# Mutating a nanobody against a Solanum pectinesterase inhibitor domain

The site on this Solanum pectinesterase inhibitor domain-containing protein poses a problem of mixed chemistry. Its helices expose greasy side chains among acids, bases and amides, so a binder has to cover hydrophobic surface without stranding the polar groups beside it. All structures and binding effects here are model predictions, and experiments might disagree.

Target sequence: MSLLKSGSANATATLEYLNQGNPKNASAESRASCFEGYRVASINLNHSIGQFKEKNIPEVAREVVVANGFISTCEEYQIEDATILSSYHYINDICQKVLKQIRNKLL

Starting nanobody, the initial running best: EVQLQASGGGFVQPGGSLRLSCAASGATFDFSAMGWFRQAPGKEREFVSAISWGSSPRHYYADSVKGRFTISRDNSKNTVYLQMNSLRAEDTATYYCAWFGITADFRPKRYWGQGTQVTVSS

In silico complex, binder last:
Amino acid sequence: MSLLKSGSANATATLEYLNQGNPKNASAESRASCFEGYRVASINLNHSIGQFKEKNIPEVAREVVVANGFISTCEEYQIEDATILSSYHYINDICQKVLKQIRNKLL
Amino acid sequence: EVQLQASGGGFVQPGGSLRLSCAASGATFDFSAMGWFRQAPGKEREFVSAISWGSSPRHYYADSVKGRFTISRDNSKNTVYLQMNSLRAEDTATYYCAWFGITADFRPKRYWGQGTQVTVSS
């Protein structure tokens, strides 16, 4: 699933960005919490690639919902940073597209 | 839409235990995950724990609570629980329940509860 691969790669890149002490204008607490959020999102999106290949569609849905929820918690810190904002919108859009693509199989 | 009511907070001595509950109403639990966040005075809200739905749910913990806190879920009661053991002063915070799910039109949504106070003091 190319969408899941793209989302996973973006979440991992965002993790690396945060791990380097970015963004500089965020508190250490905010960066650590965002790091946890993107770590959970990266793990779930990456695992969902294999679950999609095995046609375990309920698990894909579960993992995408969890990933979306965790990147959304980072947005509540209102960090003014172009990389974080771009990552959120990109992954959020991917999550919504994946859920729409698999909805008939969840019914 | 989704309403979340957290309960079970209170005062406890260091080393003690508490069990938090978060009941959801108006939610569909088929495609949801629920979690706990906490905020101490003067600090940012931080992640504590989360659980996905299903018969084999995944459990997530912040490093600071691993081995001390256990999250669980009862889908028949639309409720998530956080068993907090070996409590420390730094666990003192308002604990907020969060719900992440899919609405009937397959859009992701997130909702927060009002929170419940946990105070760990001698």

Numbering is sequential along each chain and follows no antibody scheme. Every mutation is in the binder, and each mutant is built on the running best.

## Gly101→Leu

If Gly101→Leu goes ahead, the running best is predicted to remain by far the better binder. This CDR3 glycine only grazes the target's Val65. Leucine might seem a natural partner for valine, but the mutant has no reliable docking arrangement. The loop may need glycine's small size or backbone freedom.

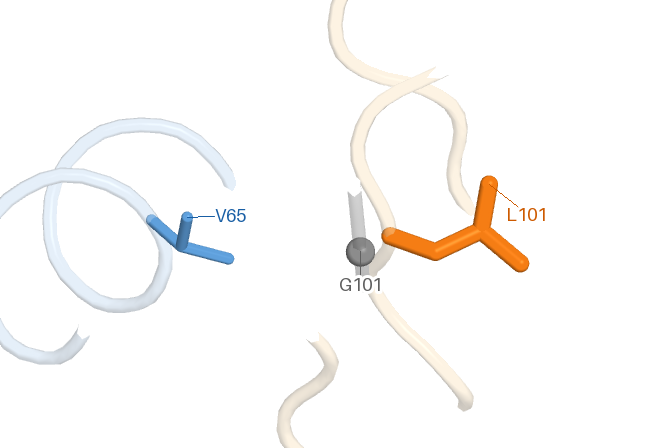
Gly101→Leu beside the target's Val65, with the old side chain gray, the new one orange and target residues blue. Here and below, any dashes link polar atoms that lie close in one sampled model; the text goes by what most predictions agree on, which may be fewer bonds.

## Gly54→Asp, Ser56→Asp, Ile102→Val and Pro108→Arg

The predicted affinity conferred by these mutations trails that of the running best. The CDR2 positions had little target contact, whereas in CDR3, Ile102 lay against the target's Val65 and Leu99, and Pro108 against its Asn68, Gln96 and Leu99. Shortening one and charging the other could disturb that packing, but the mutant's placement is too uncertain to tell.

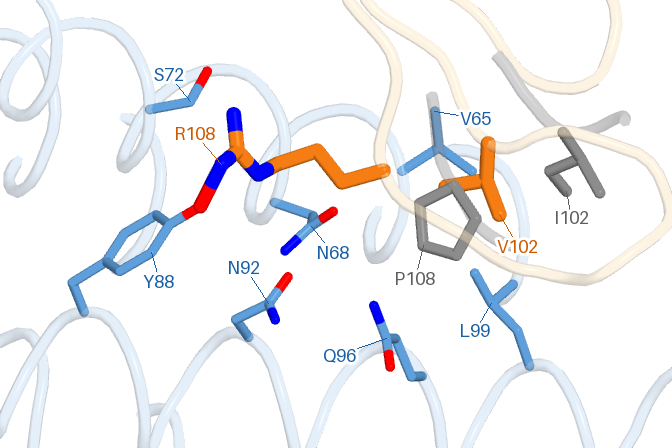
Pro108→Arg and Ile102→Val, with the target's Val65, Asn68, Gln96 and Leu99.

## Phe31→Tyr, Ala33→Arg, Phe106→Trp and Arg110→Tyr

Together, these mutations yield a much looser predicted binder than the running best. Phe31 and Phe106 both rested on the target's Leu106. Position 33, in CDR1, now puts a long cation near the target's Val66, while position 110 gives up the charge that paired with its Glu76. No dependable complex emerges to separate these effects.

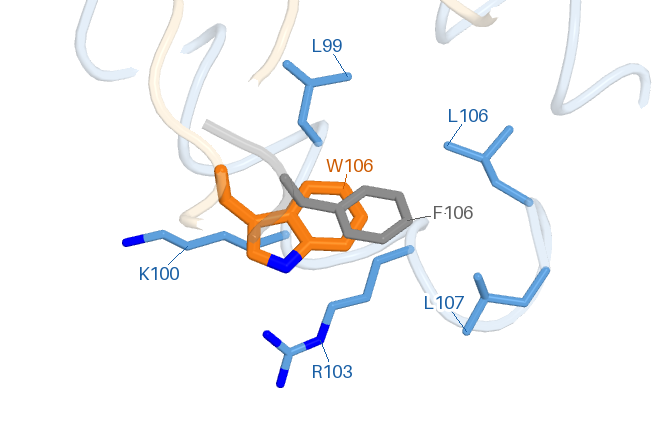
Phe106→Trp laid onto the earlier design's pose, near the target's Leu99, Arg103, Leu106 and Leu107.

## Arg58→His

Given Arg58→His, the mutant is expected to bind about as well as the running best, which stays in place. The CDR2 arginine formed salt bridges with the target's Glu59 and Glu63 and hydrogen-bonded to its His47. Histidine has only a hydrogen bond to Glu59, suggesting that a polar contact can serve here without a full charge.

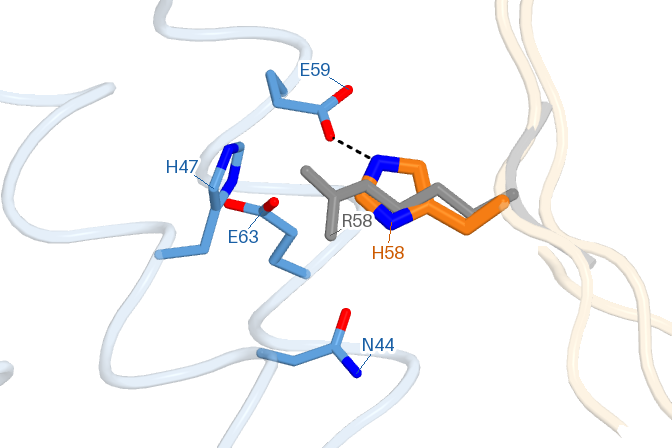
Arg58→His among the target's Asn44, His47, Glu59 and Glu63.

## Phe100→Ser, Gly101→Met, Phe106→Trp and Arg110→Glu

As a result of these CDR3 mutations, much predicted affinity is lost. Serine removes the ring covering the target's Gly69, positions 101 and 106 grow, and glutamate replaces the partner of the target's Glu76 with a like charge. Any of these could matter, and the model cannot place the mutant with confidence.

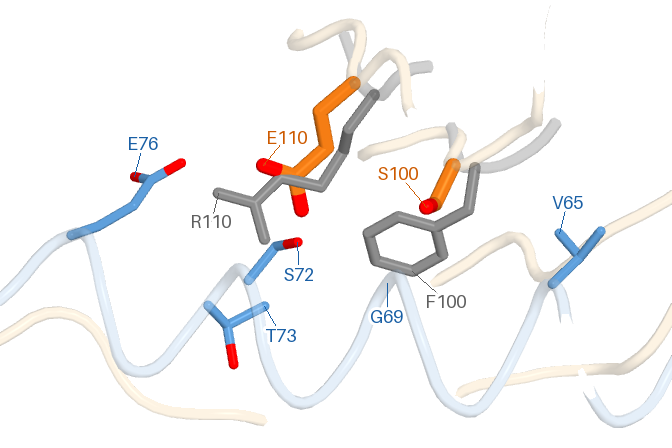
Arg110→Glu and Phe100→Ser laid onto the earlier design's pose, near the target's Gly69, Ser72 and Glu76.

## Phe100→Pro

With Phe100→Pro applied, predicted binding is reduced. The target's Gly69 has no side chain, leaving helix surface on which a phenyl ring can lie. Proline lacks that reach and constrains the backbone, which may explain why no clear binding mode appears.

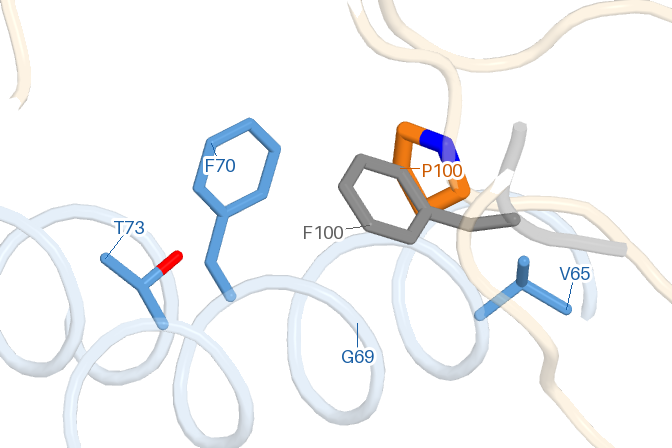
Phe100→Pro facing the target's Val65, Gly69, Phe70 and Thr73.

## Phe100→Leu and Gly101→Pro

If this pair goes ahead, the running best is expected to remain much the stronger binder. Leucine keeps hydrophobic character opposite the target's Gly69, but proline swaps the most flexible backbone for the most restricted. The docking is unresolved, so leucine cannot be judged separately.

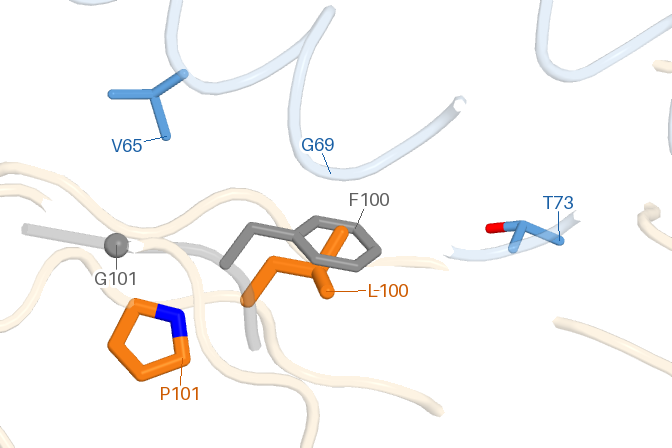
Phe100→Leu and Gly101→Pro near the target's Val65, Gly69 and Thr73.

## Phe100→Asn and Gly101→Met

The computed affinity conferred by this pair falls far below that of the running best. A polar amide replaces the ring over the target's Gly69, and a long side chain replaces the glycine near its Val65. Again the orientation is uncertain, and either change could be responsible.

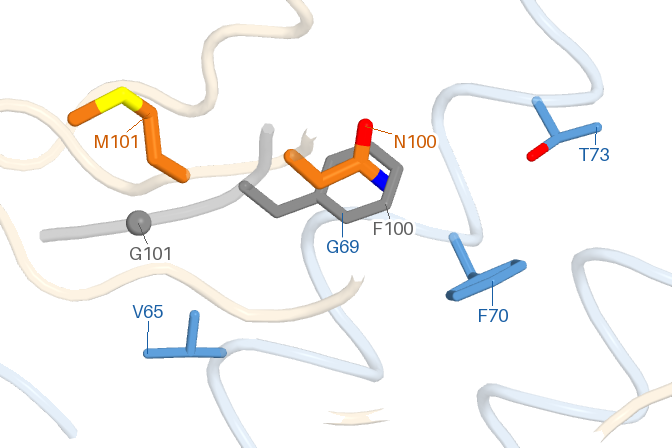
Phe100→Asn and Gly101→Met near the target's Val65, Gly69, Phe70 and Thr73.

## Ser55→Pro

Ser55→Pro yields a tighter predicted binder and becomes the running best. Serine made no lasting target contact, and proline merely brushes the target's Arg62, while the binder's Trp53 loses a backbone hydrogen bond to that arginine. The contacts do not explain the gain; proline may stiffen CDR2 in a useful shape.

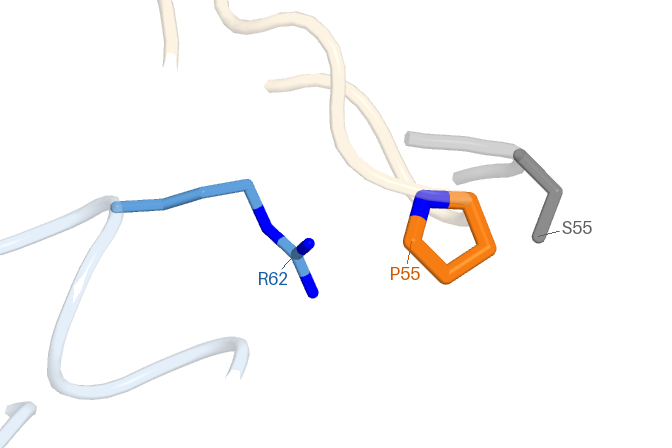
Ser55→Pro beside the target's Arg62.

## Phe31→Tyr and Thr103→Asp

Given these mutations, the mutant is expected to surpass the running best, and both are carried forward. Phe31 by now lies against the target's Pro58, Ala61 and Leu106. Tyrosine keeps those contacts and adds Arg62, plausibly because a ring with a polar tip suits this partly charged patch. Position 103 in CDR3 stays clear of the target, though an indirect contribution remains possible.

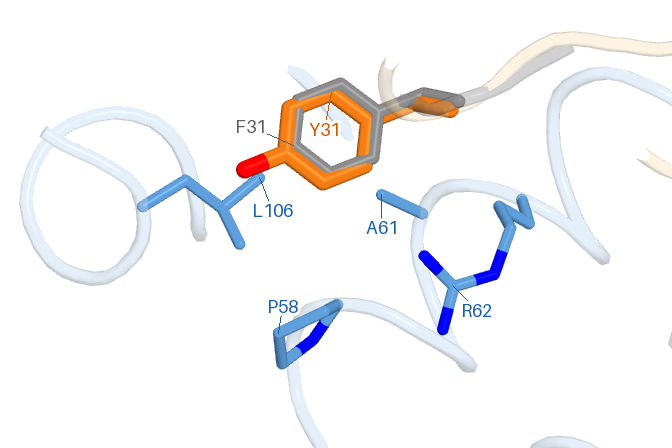
Phe31→Tyr with the target's Pro58, Ala61, Arg62 and Leu106.

## Gly54→Asp and Gly101→Ser

As a result of this pair, predicted affinity drops sharply. Asp54 presses against the target's Arg62, which glycine only skimmed, but also brings negative charge near its Glu59. Ser101 loses the faint contact with the target's Val65. Repulsion, altered loop geometry or both could account for the drop.

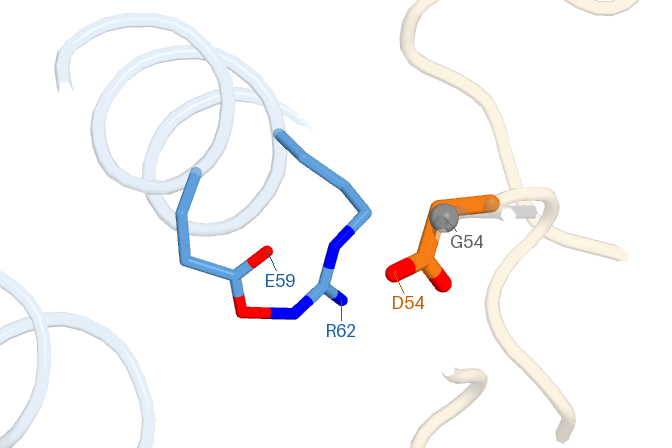
Gly54→Asp with the target's Glu59 and Arg62.

## Tyr31→Met and Pro108→Thr

With these mutations applied, modelled binding is reduced. Methionine abandons the ring's contacts with the target's Pro58, Ala61 and Arg62 and hardly reaches its Leu106. Threonine hydrogen-bonds to the target's Asn68 and Gln96 but leaves its Leu99. The new polar contacts apparently do not repay the lost packing.

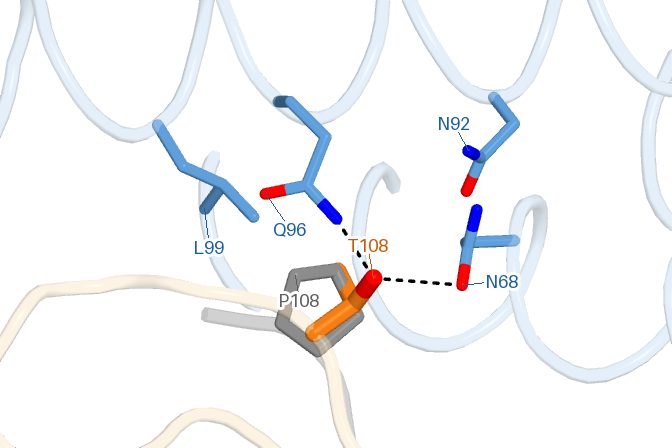
Pro108→Thr with the target's Asn68, Asn92, Gln96 and Leu99.

## Asp30→Thr, Ser56→Lys, Lys109→Leu and Arg110→His

If these mutations go ahead, the running best is predicted to be outperformed, so all are carried forward. Thr30 in CDR1 gains a backbone hydrogen bond to the target's Arg62, where aspartate had no regular contact. His110 trades arginine's salt bridge with the target's Glu76 for a hydrogen bond and releases its Ser72. Positions 56 and 109 remain off the interface, while the framework's Phe37 and Glu44 newly meet the target's Phe70 and Glu29, respectively. No single mutation can take the credit.

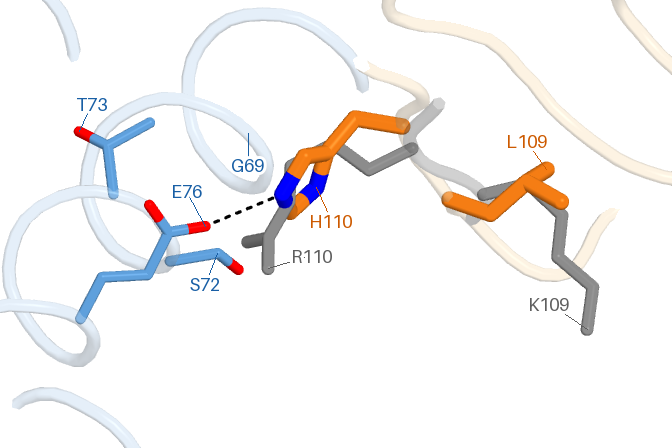
Arg110→His and Lys109→Leu near the target's Gly69, Ser72, Thr73 and Glu76.

## Tyr31→Pro, Gly101→Phe, Pro108→Val and His110→Arg

The predicted affinity conferred by this set lags far behind that of the running best. Arg110 restores the salt bridge to the target's Glu76, but Pro31 forfeits the tyrosine's packing and Phe101 finds no stable partner. Val108 shifts from the target's Gln96 and Leu99 toward its Val65. The ion pair seems unable to offset the other changes.

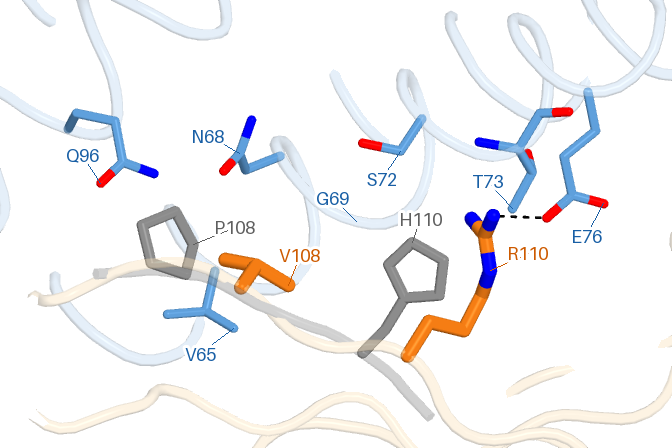
Pro108→Val and His110→Arg with the target's Val65, Asn68, Thr73 and Glu76.

## Tyr31→Glu, Arg58→Lys, Ala104→Ile and Phe106→Tyr

Together, these mutations give a far looser modelled binder than the running best. Lys58 pairs with the target's Glu59 and Glu63, Ile104 still only grazes its Arg103, and Tyr106 exchanges its Leu106 for Lys100. Glu31 loses the ring's packing on the target's Pro58, Ala61 and Arg62, a plausible but unisolated cause.

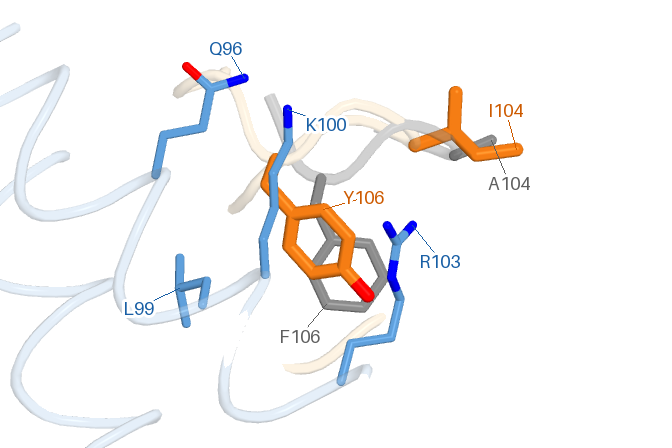
Phe106→Tyr and Ala104→Ile near the target's Leu99, Lys100 and Arg103, with the old binder laid onto the new pose.

## Ser32→Met, Lys56→Gly, Pro108→Leu and His110→Phe

Given this set, the mutant is expected to fall short of the running best. Leu108 keeps proline's partners and adds the target's Val65 and Cys95, while positions 32 and 56 contribute little contact. Phe110 rests on the target's Thr73 but cannot hydrogen-bond to its Glu76, and the binder's Thr30 and Tyr61 lose their backbone hydrogen bonds. Those polar losses may outweigh the added packing.

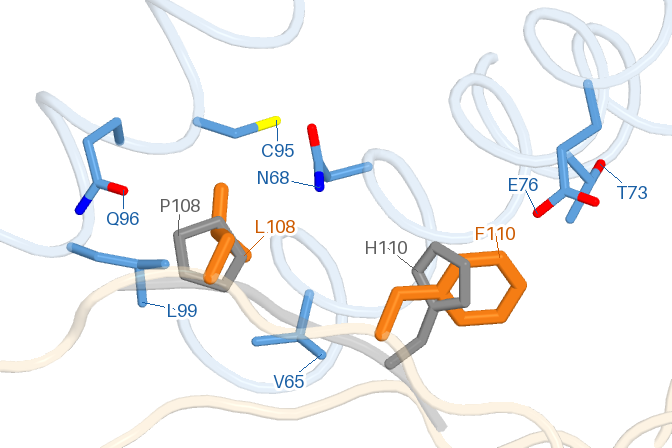
Pro108→Leu and His110→Phe with the target's Asn68, Thr73, Glu76, Cys95 and Leu99.

## Gly54→Val and Arg58→Ser

As a result of this pair, a large amount of predicted affinity is lost. Val54 leans on the target's Arg62, but Ser58 appears too short to reach its His47 and Glu63. The binder's His110 also lets go of the target's Glu76, despite new framework salt bridges. Losing the polar reach at 58 may be costly, as may replacing the glycine.

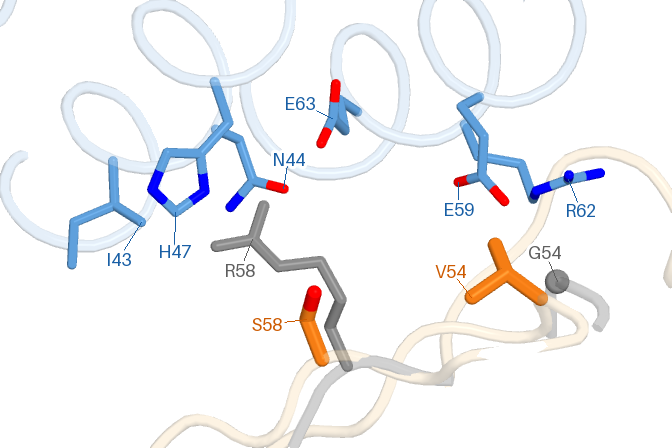
Arg58→Ser and Gly54→Val with the target's His47, Glu59, Arg62 and Glu63.

## Ile102→Asp

With Ile102→Asp applied, predicted binding is greatly reduced, and no trustworthy complex forms. Isoleucine sat against the target's Leu99. A carboxylate there would probably have to shed water without finding a compensating partner.

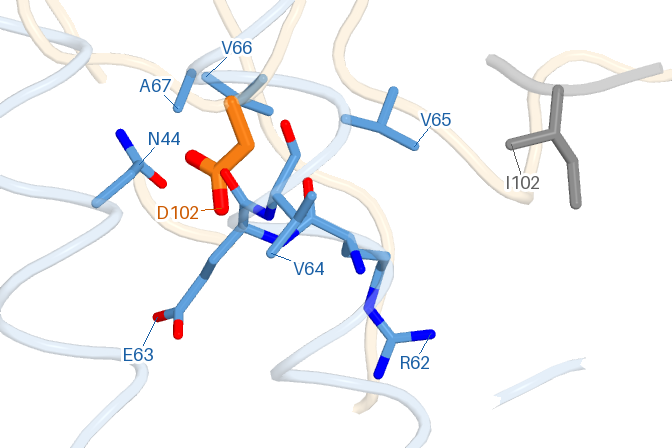
Ile102→Asp laid onto the earlier design's pose, near the target's Arg62, Glu63, Val65 and Val66.

## Ala50→Gly and Gly101→Phe

If this pair goes ahead, the running best is predicted to stay well ahead. Gly50 in CDR2 loses a light contact with the target's Phe70, as the binder's Phe37 also leaves that ring. Phe101 gets no more from the target's Val65 than glycine did. The result fits a need for glycine at 101, though position 50 may contribute.

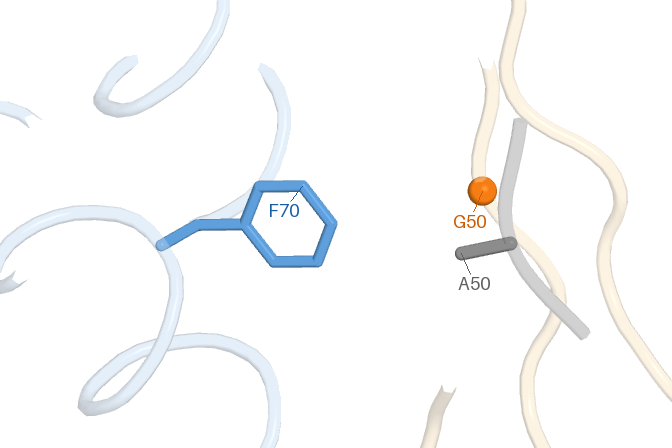
Ala50→Gly beside the target's Phe70.

## The resulting design

The overall best carries Asp30→Thr, Phe31→Tyr, Ser55→Pro, Ser56→Lys, Thr103→Asp, Lys109→Leu and Arg110→His. It is predicted to bind far better than the start, with a confidently modelled interface.

Final sequence: EVQLQASGGGFVQPGGSLRLSCAASGATFTYSAMGWFRQAPGKEREFVSAISWGPKPRHYYADSVKGRFTISRDNSKNTVYLQMNSLRAEDTATYYCAWFGIDADFRPLHYWGQGTQVTVSS

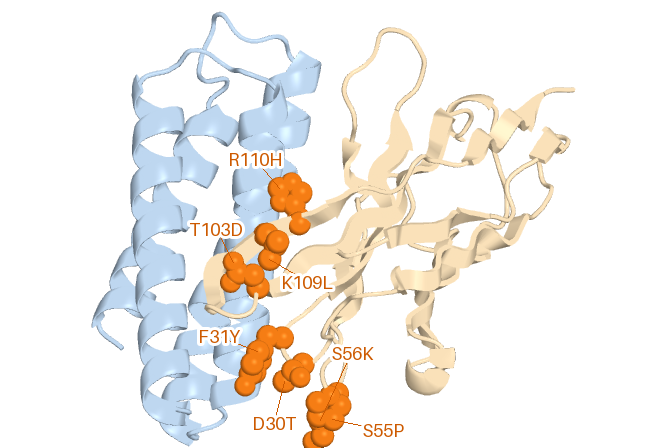
The whole final complex, with the target pale blue, the binder pale orange and side chains that differ from the start as orange spheres.

## What this target wants from a binder

The predictions favor a hydrophobic center. The binder's Phe100 covers the target's Gly69, Phe70 and Thr73, supported by the framework's Phe37 and Phe47, although those two were never varied. The binder's Ile102, Phe106 and Pro108 gather around the target's Leu99. Single mutations support keeping Phe100, Gly101 and Ile102, while the case for Phe106 and Pro108 rests on combined mutants.

At the edges, the predictions favor an aromatic ring at binder position 31, against the target's Pro58, Ala61 and Arg62, and proline at 55. Position 58 appears to need a polar side chain that reaches the target's Glu59 or Glu63, and position 110 a hydrogen-bond donor for its Glu76. Histidine serves at either, so salt bridges seem optional.

The predictions argue against charge at binder position 102, proline at 100 and, less cleanly, losing the ring at 31 or replacing Gly54. Every mutant that replaces Gly101 is predicted to bind far worse, so a residue with little target contact is not necessarily free to change.